# Shaping an antibody against formate dehydrogenase subunit delta

Our target is formate dehydrogenase subunit delta, from Alteromonadales.

Here is its sequence: MSGTQIKNLVSMLNQIANNNNYKKTDEETAKIVANHLQKFWAVSMRNKMTQYLAEDGPELTNVSKLALAQLK

And here is the antibody Fv we start from: VH: EVQLVQSGAEVKKPGESLKISCKGSGYTYTLYLIGWVRQMPGKGLEWMGIIFPNLSTTRYSPSFQGQVTISADKSITTAYLQWSSLKASDTAMYYCARFTLLSGQDSIHWGQGTLVTVSS VL: DIVMTQTPLSSPVTLGQPASISCRSSQSLEYSSNTHRLYWLQQRPGQPPRLLIYEASNRASGVPDRFSGSGAGTDFTLKISRVEAEDVGVYYCMQRLRMPMTFGGGTKVEIK

This is the structural model for those sequences.
């Protein structure tokens, strides 16, 4: 696990979620975030984050976890 | 209601293989880990490893790496713990546990345990 | 690995009196700005473990309010305000901040 790279990815992911949560449920926000990750993040970035989720990695918000769980 | 039901007690000889199971009900396999815990007779609890069934990824505690295999079958909501060659020192109670990955929730549910006895 | 140290190892208690169990971790268990990945389990004789307290201070569903958890950082406490006969058993703290998850050594609570 690359510490600085992971911290940056976690911060970016949480910020995307925070920018899209106005008057939305966690589930609604997570769909928006997942779609963003599928469109704009490299496969390697998505894979690092899904591995981090599977390791119960710290500092992920619940919305970010829900979004990561939807990635294919 | 979340329930985890484990397979029944086993009496085995050294060198034999074994696969024990932990079947879940009352939940979905979206954001949960399933873990296995060993309790040797008269001793405390030890984590063996976990599986995230959604991605089929496992993480083992270092002392159990290479000693057991953890797996899951999402279609029947079941996790497994297996040995290819049992040792007498594997005699213990084995628990499965389900963990939510979400924060702020009641987060851990336990199976009833499976007693494994390995003797020559 | 994060080392979890529990004290005392044994806590004989007069029925109706309080009990207090301490857990220390070798590193901070802070997960996010206001949450700690510290958990308390109860194991009654002959039974599987049962979650009592999640995230340091929250009672799990069905846990009586005589159980309370407190603490932050590396120091955590489980209190039972008035011990009842059904509270006999072994209590474990557990961390899930870093893999592998680790348990404390356990504290046996018994009626004297």
């Amino acid at each position: 696990m690359s510490g600085t790279q992971i911290k940056n990815l976690v911060s970016m992911l949480n910020q995307i979620a925070n920018n899209n949560n106005y008057k939305k449920t966690d589930e609604e926000t997570a769909k928006i975030v997942a779609n963003h990750l599928q469109k704009f993040w490299a496969v390697s970035m998505r894979n690092k984050m899904t591995q981090y989720l599977a390791e119960d990695g710290p500092e992920l918000t619940n919305v970010s976890k829900l979004a990561l769980a939807q990635l294919k | 209601e979340v329930q985890l039901v484990q397979s029944g007690a086993e009496v085995k000889k050294p060198g034999e293989s074994l696969k024990i199971s932990c079947k879940g009900s009352g939940y979905t396999y979206t954001l949960y880990l399933i873990g296995w815990v060993r309790q040797m007779p008269g001793k405390g609890l030890e984590w063996m490893g976990i599986i995230f069934p959604n991605l089929s990824t496992t993480r083992y505690s270092p002392s159990f790496q290479g000693q057991v295999t953890i797996s899951a079958d999402k279609s029947i909501t079941t996790a497994y713990l297996q040995w290819s060659s049992l040792k007498a020192s594997d005699t213990a109670m084995y628990y499965c546990a389900r963990f939510t990955l979400l924060s702020g929730q009641d987060s851990i549910h336990w199976g009833q345990g499976t007693l494994v006895t390995v003797s020559s | 690995d994060i080392v979890m140290t529990q004290t005392p190892l044994s806590s004989p208690v007069t029925l109706g009196q309080p009990a207090s169990i301490s857990c220390r971790s070798s590193q901070s268990l802070e997960y996010s700005s206001n949450t700690h990945r510290l958990y308390w389990l109860q194991q009654r004789p002959g039974q599987p473990p049962r979650l009592l307290i999640y995230e340091a201070s929250n009672r799990a569903s069905g846990v009586p309010d005589r159980f309370s958890g407190s603490g932050a950082g590396t120091d955590f406490t489980l209190k039972i305000s008035r011990v009842e006969a059904e509270d006999v058993g072994v209590y474990y703290c557990m961390q899930r901040l870093r893999m592998p998850m680790t348990f404390g050594g356990g504290t046996k609570v018994e009626i004297k």

Nothing here has been measured in the lab: every structure and every effect on binding is a computed prediction.

## Around the target's Glu55 and Asp56

We begin with heavy-chain T57Y, numbering sequentially along each chain. Thr57, in CDR-H2, only grazes the target's Ala54. Relative to the start, the change makes the predicted interaction neither stronger nor weaker. The tyrosine lies against the target's Ala54 and Glu55 and hydrogen-bonds to the latter, so added contacts need not pay off. We keep threonine.

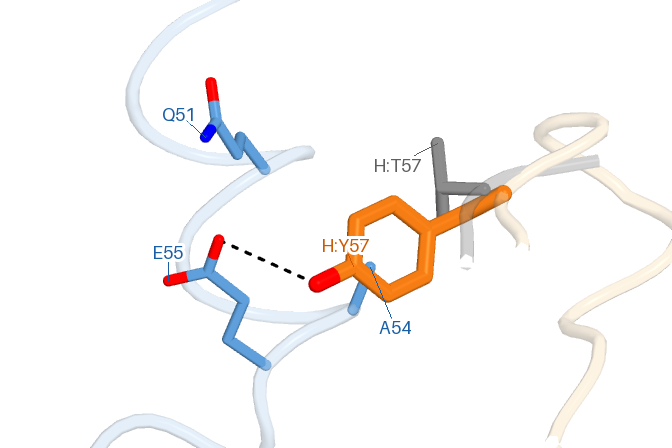
Heavy-chain T57Y, with the old side chain in gray, the new in orange, and the target's Gln51, Ala54 and Glu55 in blue. In every panel, a dashed line is a polar contact in that particular model; some don't hold up in repeat predictions, and the text doesn't count them.

Now take light-chain M101K, in CDR-L3, where the methionine has no lasting contact with the target. With this change, the modelled association seems to improve. The lysine reaches the target's Asp56 and forms a salt bridge, while heavy-chain Leu33 and Thr57 settle against the target's Ala54. Pairing a positive charge with that carboxylate is the likely benefit. This mutant becomes the best design so far.

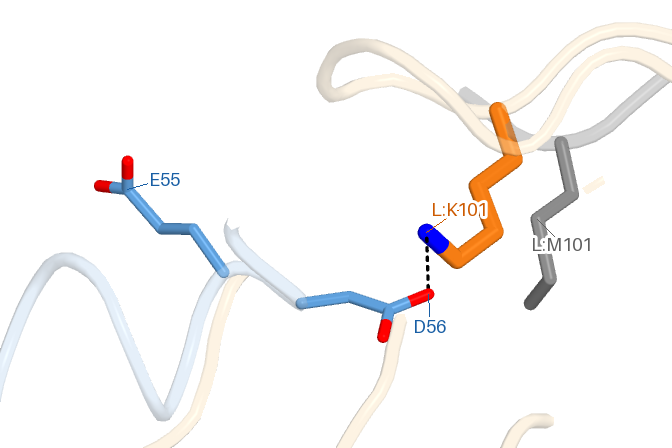
Light-chain M101K beside the target's Glu55 and Asp56.

## CDR-H1 and the target's Leu66

Next comes heavy-chain Y29L, replacing a tyrosine that just brushes the target's Leu66. Relative to the best design so far, it does not alter the predicted association. The leucine makes no persistent contact, which suggests the ring contributes little.

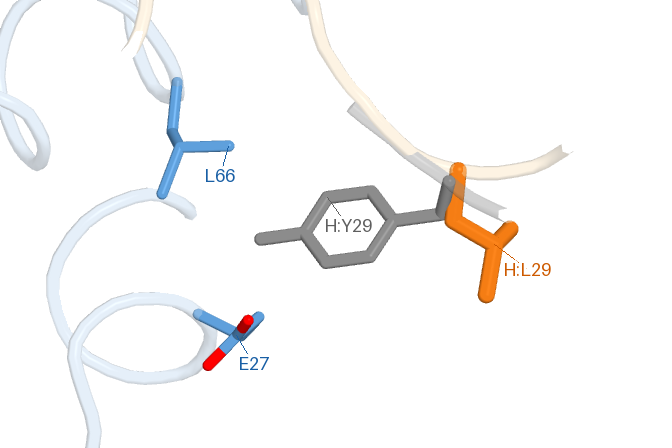
Heavy-chain Y29L with the target's Glu27 and Leu66.

Heavy-chain Y29N swaps that same ring near Leu66 for a small amide. In this mutant, the computed bond with the target is as strong as in the best design so far. The asparagine stays clear of the target, and heavy-chain Leu102 loses its own contact with Leu66 at no evident cost.

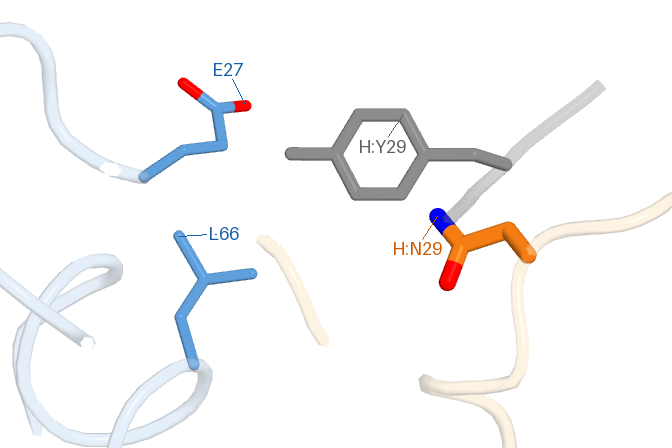
Heavy-chain Y29N with the target's Glu27 and Leu66.

What about heavy-chain Y29H, a smaller ring where tyrosine skims Leu66? The predicted interaction keeps its strength. Histidine finds no regular partner either. Heavy-chain Ser103 gains a hydrogen bond to the target's Lys65, while neighbouring Leu102 slips off Lys65 and Leu66. Position 29 looks peripheral, and tyrosine stays.

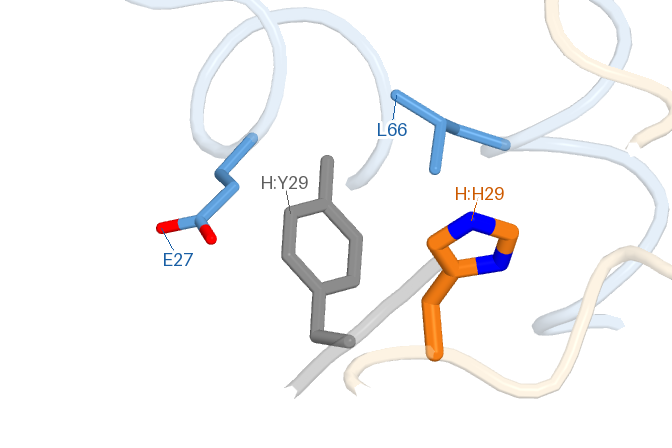
Heavy-chain Y29H with the target's Glu27 and Leu66.

## Along the target's acidic loop and the adjoining helix

Light-chain M99L changes a CDR-L3 methionine that rests on the target's Glu55. For this mutant, the prediction is no change in affinity. Leucine rests on the same residue, apparently doing the same job, and we keep methionine.

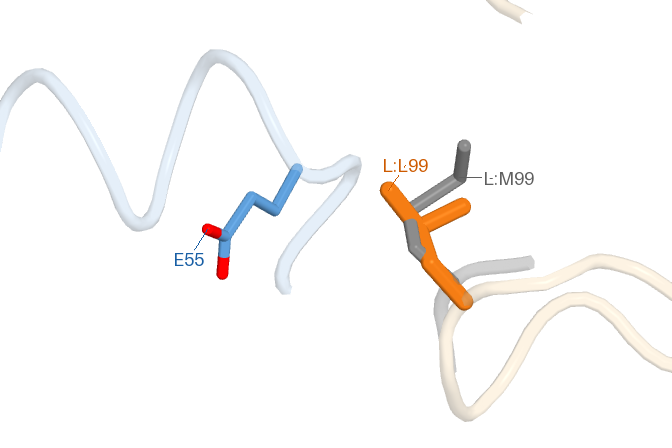
Light-chain M99L beside the target's Glu55.

In CDR-H3, consider heavy-chain L101D. The leucine touches the target's Asp56, and its backbone hydrogen-bonds to the target's Lys65. The change leaves the modelled interaction neither stronger nor weaker than in the best design so far.

The pose shifts, though, and the aspartate meets the target's Pro58. Heavy-chain Leu31 trades packing against the target's Lys65 and Ala69 for contact with Asn62 and a backbone hydrogen bond to Lys65. Heavy-chain Asn54 picks up Ala69, and heavy-chain Phe52 leaves the target's Ala54. Gains and losses may cancel, and the change is not carried forward.

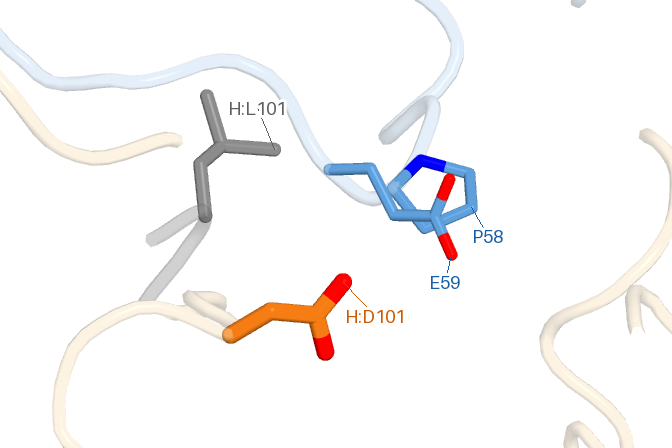
Heavy-chain L101D near the target's Pro58 and Glu59, with the old binder laid onto the new pose.

Two residues along is heavy-chain S103E. The serine hydrogen-bonds through its backbone to the target's Asn62. With glutamate, the computed association seems to hold. That backbone bond survives, which probably explains the tolerance. Light-chain Tyr31 gains a hydrogen bond to the backbone of the target's Leu60, while light-chain Leu97 and Met99 let go of the target's Pro58 and Glu55. Serine stays.

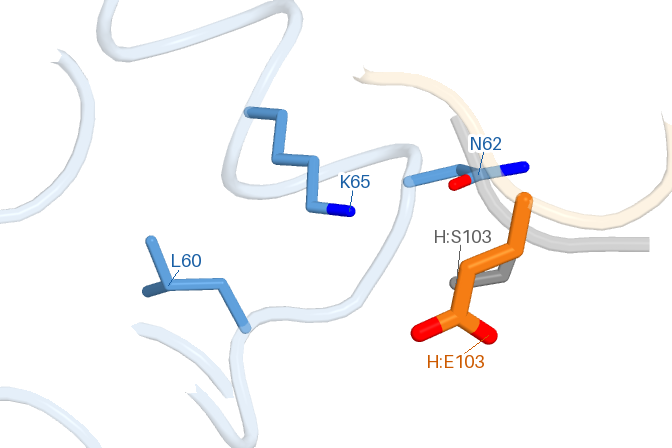
Heavy-chain S103E with the target's Leu60, Asn62 and Lys65.

Heavy-chain R59Y replaces a CDR-H2 arginine that lies along the target's Glu55 and forms a salt bridge with it. Relative to the best design so far, the predicted association is unaltered. The tyrosine hardly reaches Glu55, so this salt bridge seems dispensable, perhaps because water competes for both charges. We retain arginine.

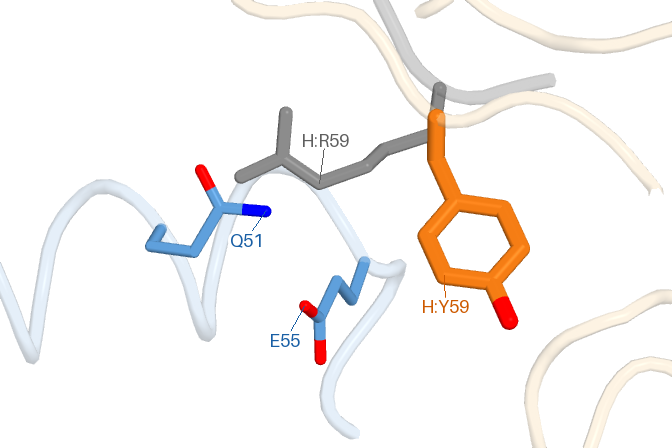
Heavy-chain R59Y beside the target's Gln51 and Glu55.

Back at the serine whose backbone bonds to the target's Asn62, we have heavy-chain S103P. In this mutant, predicted binding is weaker than in the best design so far. Proline makes no stable contact, and heavy-chain Leu101 and Leu102 come away from the target's Asp56 and Lys65. Heavy-chain Phe52 does gain the target's Ala69, and light-chain Arg37 escapes the like charge of Lys65. Still, proline has no amide hydrogen and restricts the backbone, which likely costs the Asn62 bond and unsettles the loop. We set it aside.

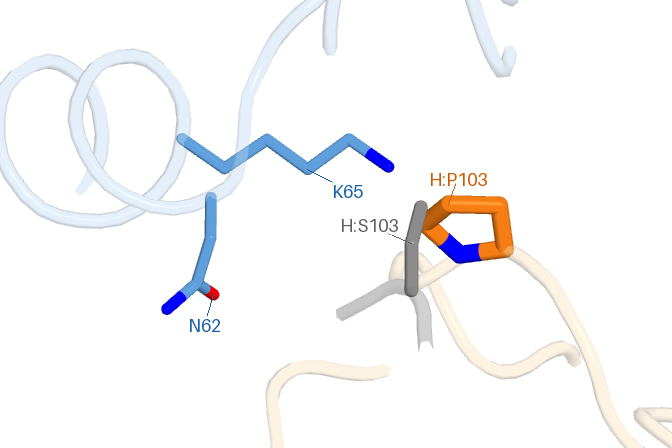
Heavy-chain S103P with the target's Asn62 and Lys65.

## Facing the target's helices and their edges

Heavy-chain L31I alters a CDR-H1 leucine nestled against the target's Lys65, Leu66 and Ala69. The modelled interaction keeps the strength of the best design so far. Isoleucine covers the same residues, and heavy-chain Phe52 also reaches Ala69. Either aliphatic shape seems to fit, so leucine remains.

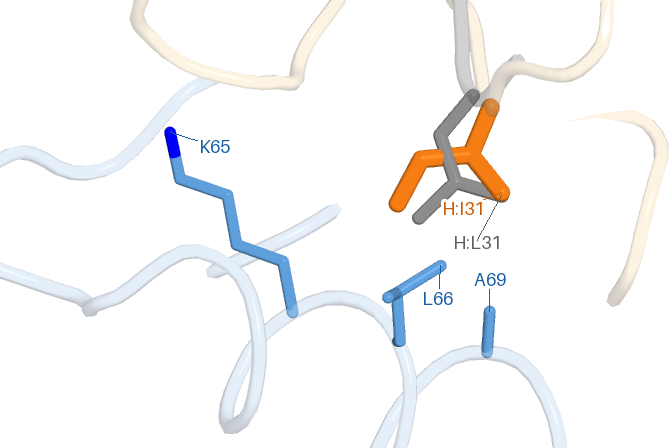
Heavy-chain L31I against the target's Lys65, Leu66 and Ala69.

Light-chain M99Y puts a ring where methionine leans on the target's Glu55. The computed result is no change in affinity. Tyrosine makes only glancing contact with Glu55, while heavy-chain Ile50 moves against that glutamate, possibly compensating. Methionine stays.

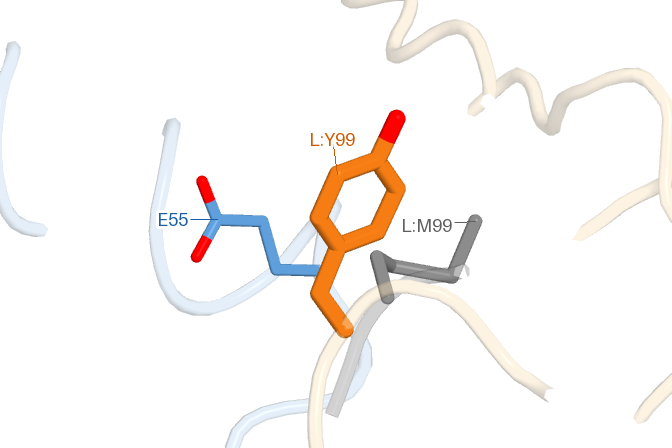
Light-chain M99Y beside the target's Glu55.

Now heavy-chain L33H, in CDR-H1, where leucine sits against the target's Ala54 and Asp56. Relative to the best design so far, this makes the predicted interaction stronger. Histidine hydrogen-bonds to the backbone of Ala54. Heavy-chain Ser103 bonds to the target's Lys65, and light-chain Tyr31 meets the target's Gly57 and bonds to its backbone. These polar contacts may outweigh what goes missing: the light-chain Lys101 salt bridge and the packing of heavy-chain Arg59 against Glu55. We carry histidine forward.

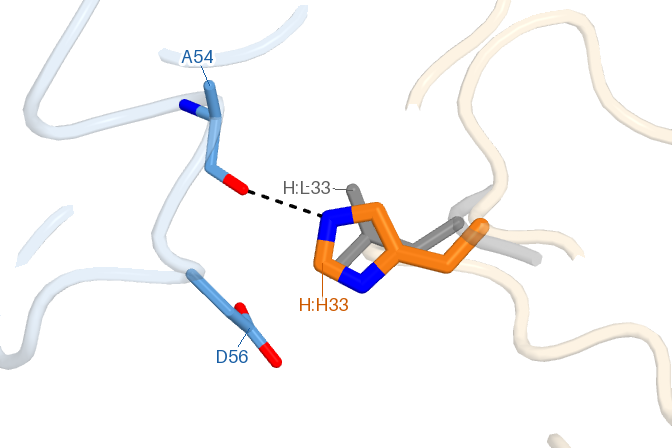
Heavy-chain L33H with the target's Ala54 and Asp56.

On that background comes heavy-chain S103R, with the serine now bonding to both Asn62 and Lys65 of the target. With arginine, the modelled association seems to deteriorate. It keeps the Asn62 bond and adds one to the backbone of the target's Leu60, but brings positive charge close to Lys65. Light-chain Tyr31 loses its hold on the target's Gly57 and Glu59, although heavy-chain His33 gains contact with Asp56. Repulsion is a plausible cause, given that glutamate is tolerated here in the earlier background. We keep serine.

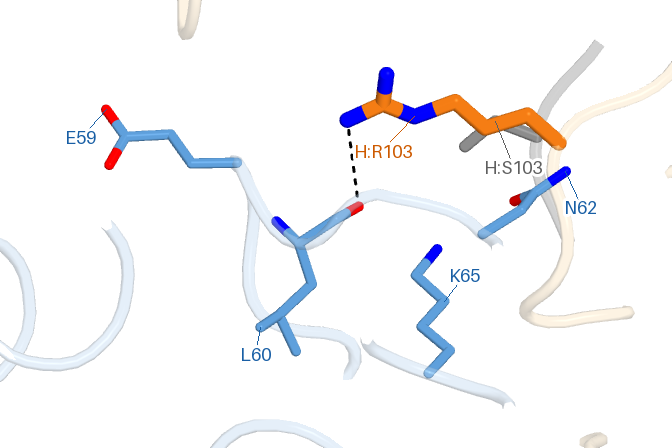
Heavy-chain S103R among the target's Glu59, Leu60, Asn62 and Lys65.

## CDR-H2 and its neighbours

Heavy-chain N54E changes an asparagine in faint contact with the target's Ala69. In this mutant, predicted binding is far weaker than in the best design so far. The antibody cannot be placed reliably on the target, so we have no contacts to explain the loss. The best design so far stands.

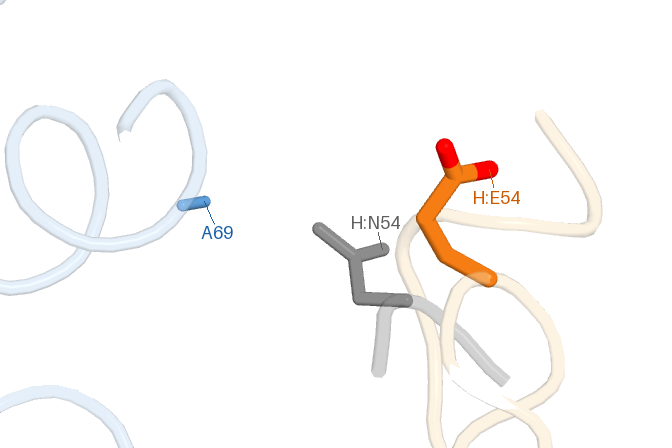
Heavy-chain N54E near the target's Ala69, with the mutant laid onto the earlier design's pose.

Now take four heavy-chain changes together: H33L, F52L, N54E and T57I. Going in, His33 bonds to the backbone of the target's Ala54, Phe52 lies against its Leu53 and Ala54, and Asn54 and Thr57 brush its Ala69 and Gln51, respectively. The predicted interaction gains strength over the best design so far, and we keep all four.

Leu33 again touches the target's Ala54 and Asp56, Leu52 keeps the phenylalanine's partners, Glu54 only skims Ala69, and Ile57 covers the target's Thr50 and Ala54. Nearby, heavy-chain Ile50 meets the target's Glu55, heavy-chain Leu55 reaches Ala69, and heavy-chain Arg59 hydrogen-bonds to Gln51. Heavy-chain Ser103 loses its bond to Lys65, and light-chain Tyr31 leaves Gly57.

A closer aliphatic fit against the helix may be the reason, but no single change can take the credit. Notice that the set includes N54E, so damaging alone, and undoes the favourable L33H. The contacts don't explain why glutamate is now tolerated.

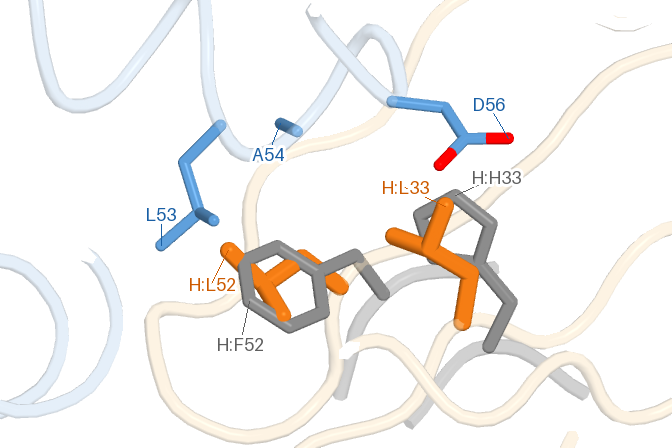
Heavy-chain F52L and H33L against the target's Leu53, Ala54 and Asp56.

## The whole interface

That mutant is the best overall. It differs from the start by light-chain M101K and heavy-chain F52L, N54E and T57I. It is predicted to bind far better than the start, with a confidently modelled interface.

Here is its sequence: VH: EVQLVQSGAEVKKPGESLKISCKGSGYTYTLYLIGWVRQMPGKGLEWMGIILPELSITRYSPSFQGQVTISADKSITTAYLQWSSLKASDTAMYYCARFTLLSGQDSIHWGQGTLVTVSS VL: DIVMTQTPLSSPVTLGQPASISCRSSQSLEYSSNTHRLYWLQQRPGQPPRLLIYEASNRASGVPDRFSGSGAGTDFTLKISRVEAEDVGVYYCMQRLRMPKTFGGGTKVEIK

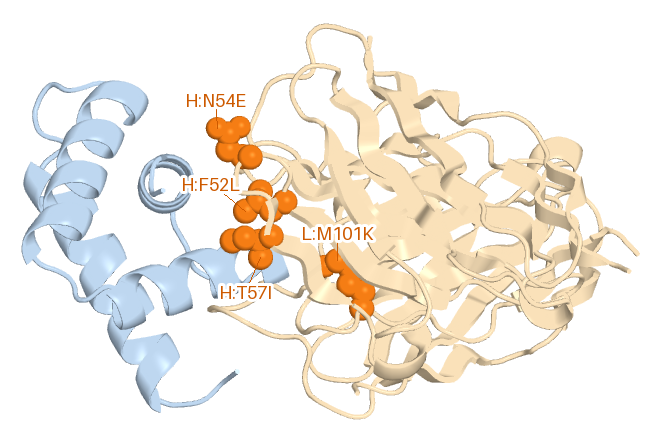
The final complex, with the target in pale blue, the binder in pale orange, and side chains that differ from the start as orange spheres.

So what does this target want? On its helices, around Thr50, Leu53, Ala54, Leu66 and Ala69, the predictions favor a largely aliphatic surface, supplied by heavy-chain positions 31, 33, 52, 55, 57, 101 and 102. Position 33 can also profit from a histidine that bonds to the target's backbone, depending on its neighbours.

At the target's Asp56 they favor positive charge, with light-chain Lys101 joining Arg37 and Arg96. At its Asn62 they favor a heavy-chain residue 103, such as serine, that preserves the backbone hydrogen bond. Heavy-chain positions 29 and 59 and light-chain position 99 accept every replacement tried.

The predictions argue against proline at heavy-chain position 103, against arginine there beside the target's Lys65, and against heavy-chain Glu54 introduced on its own.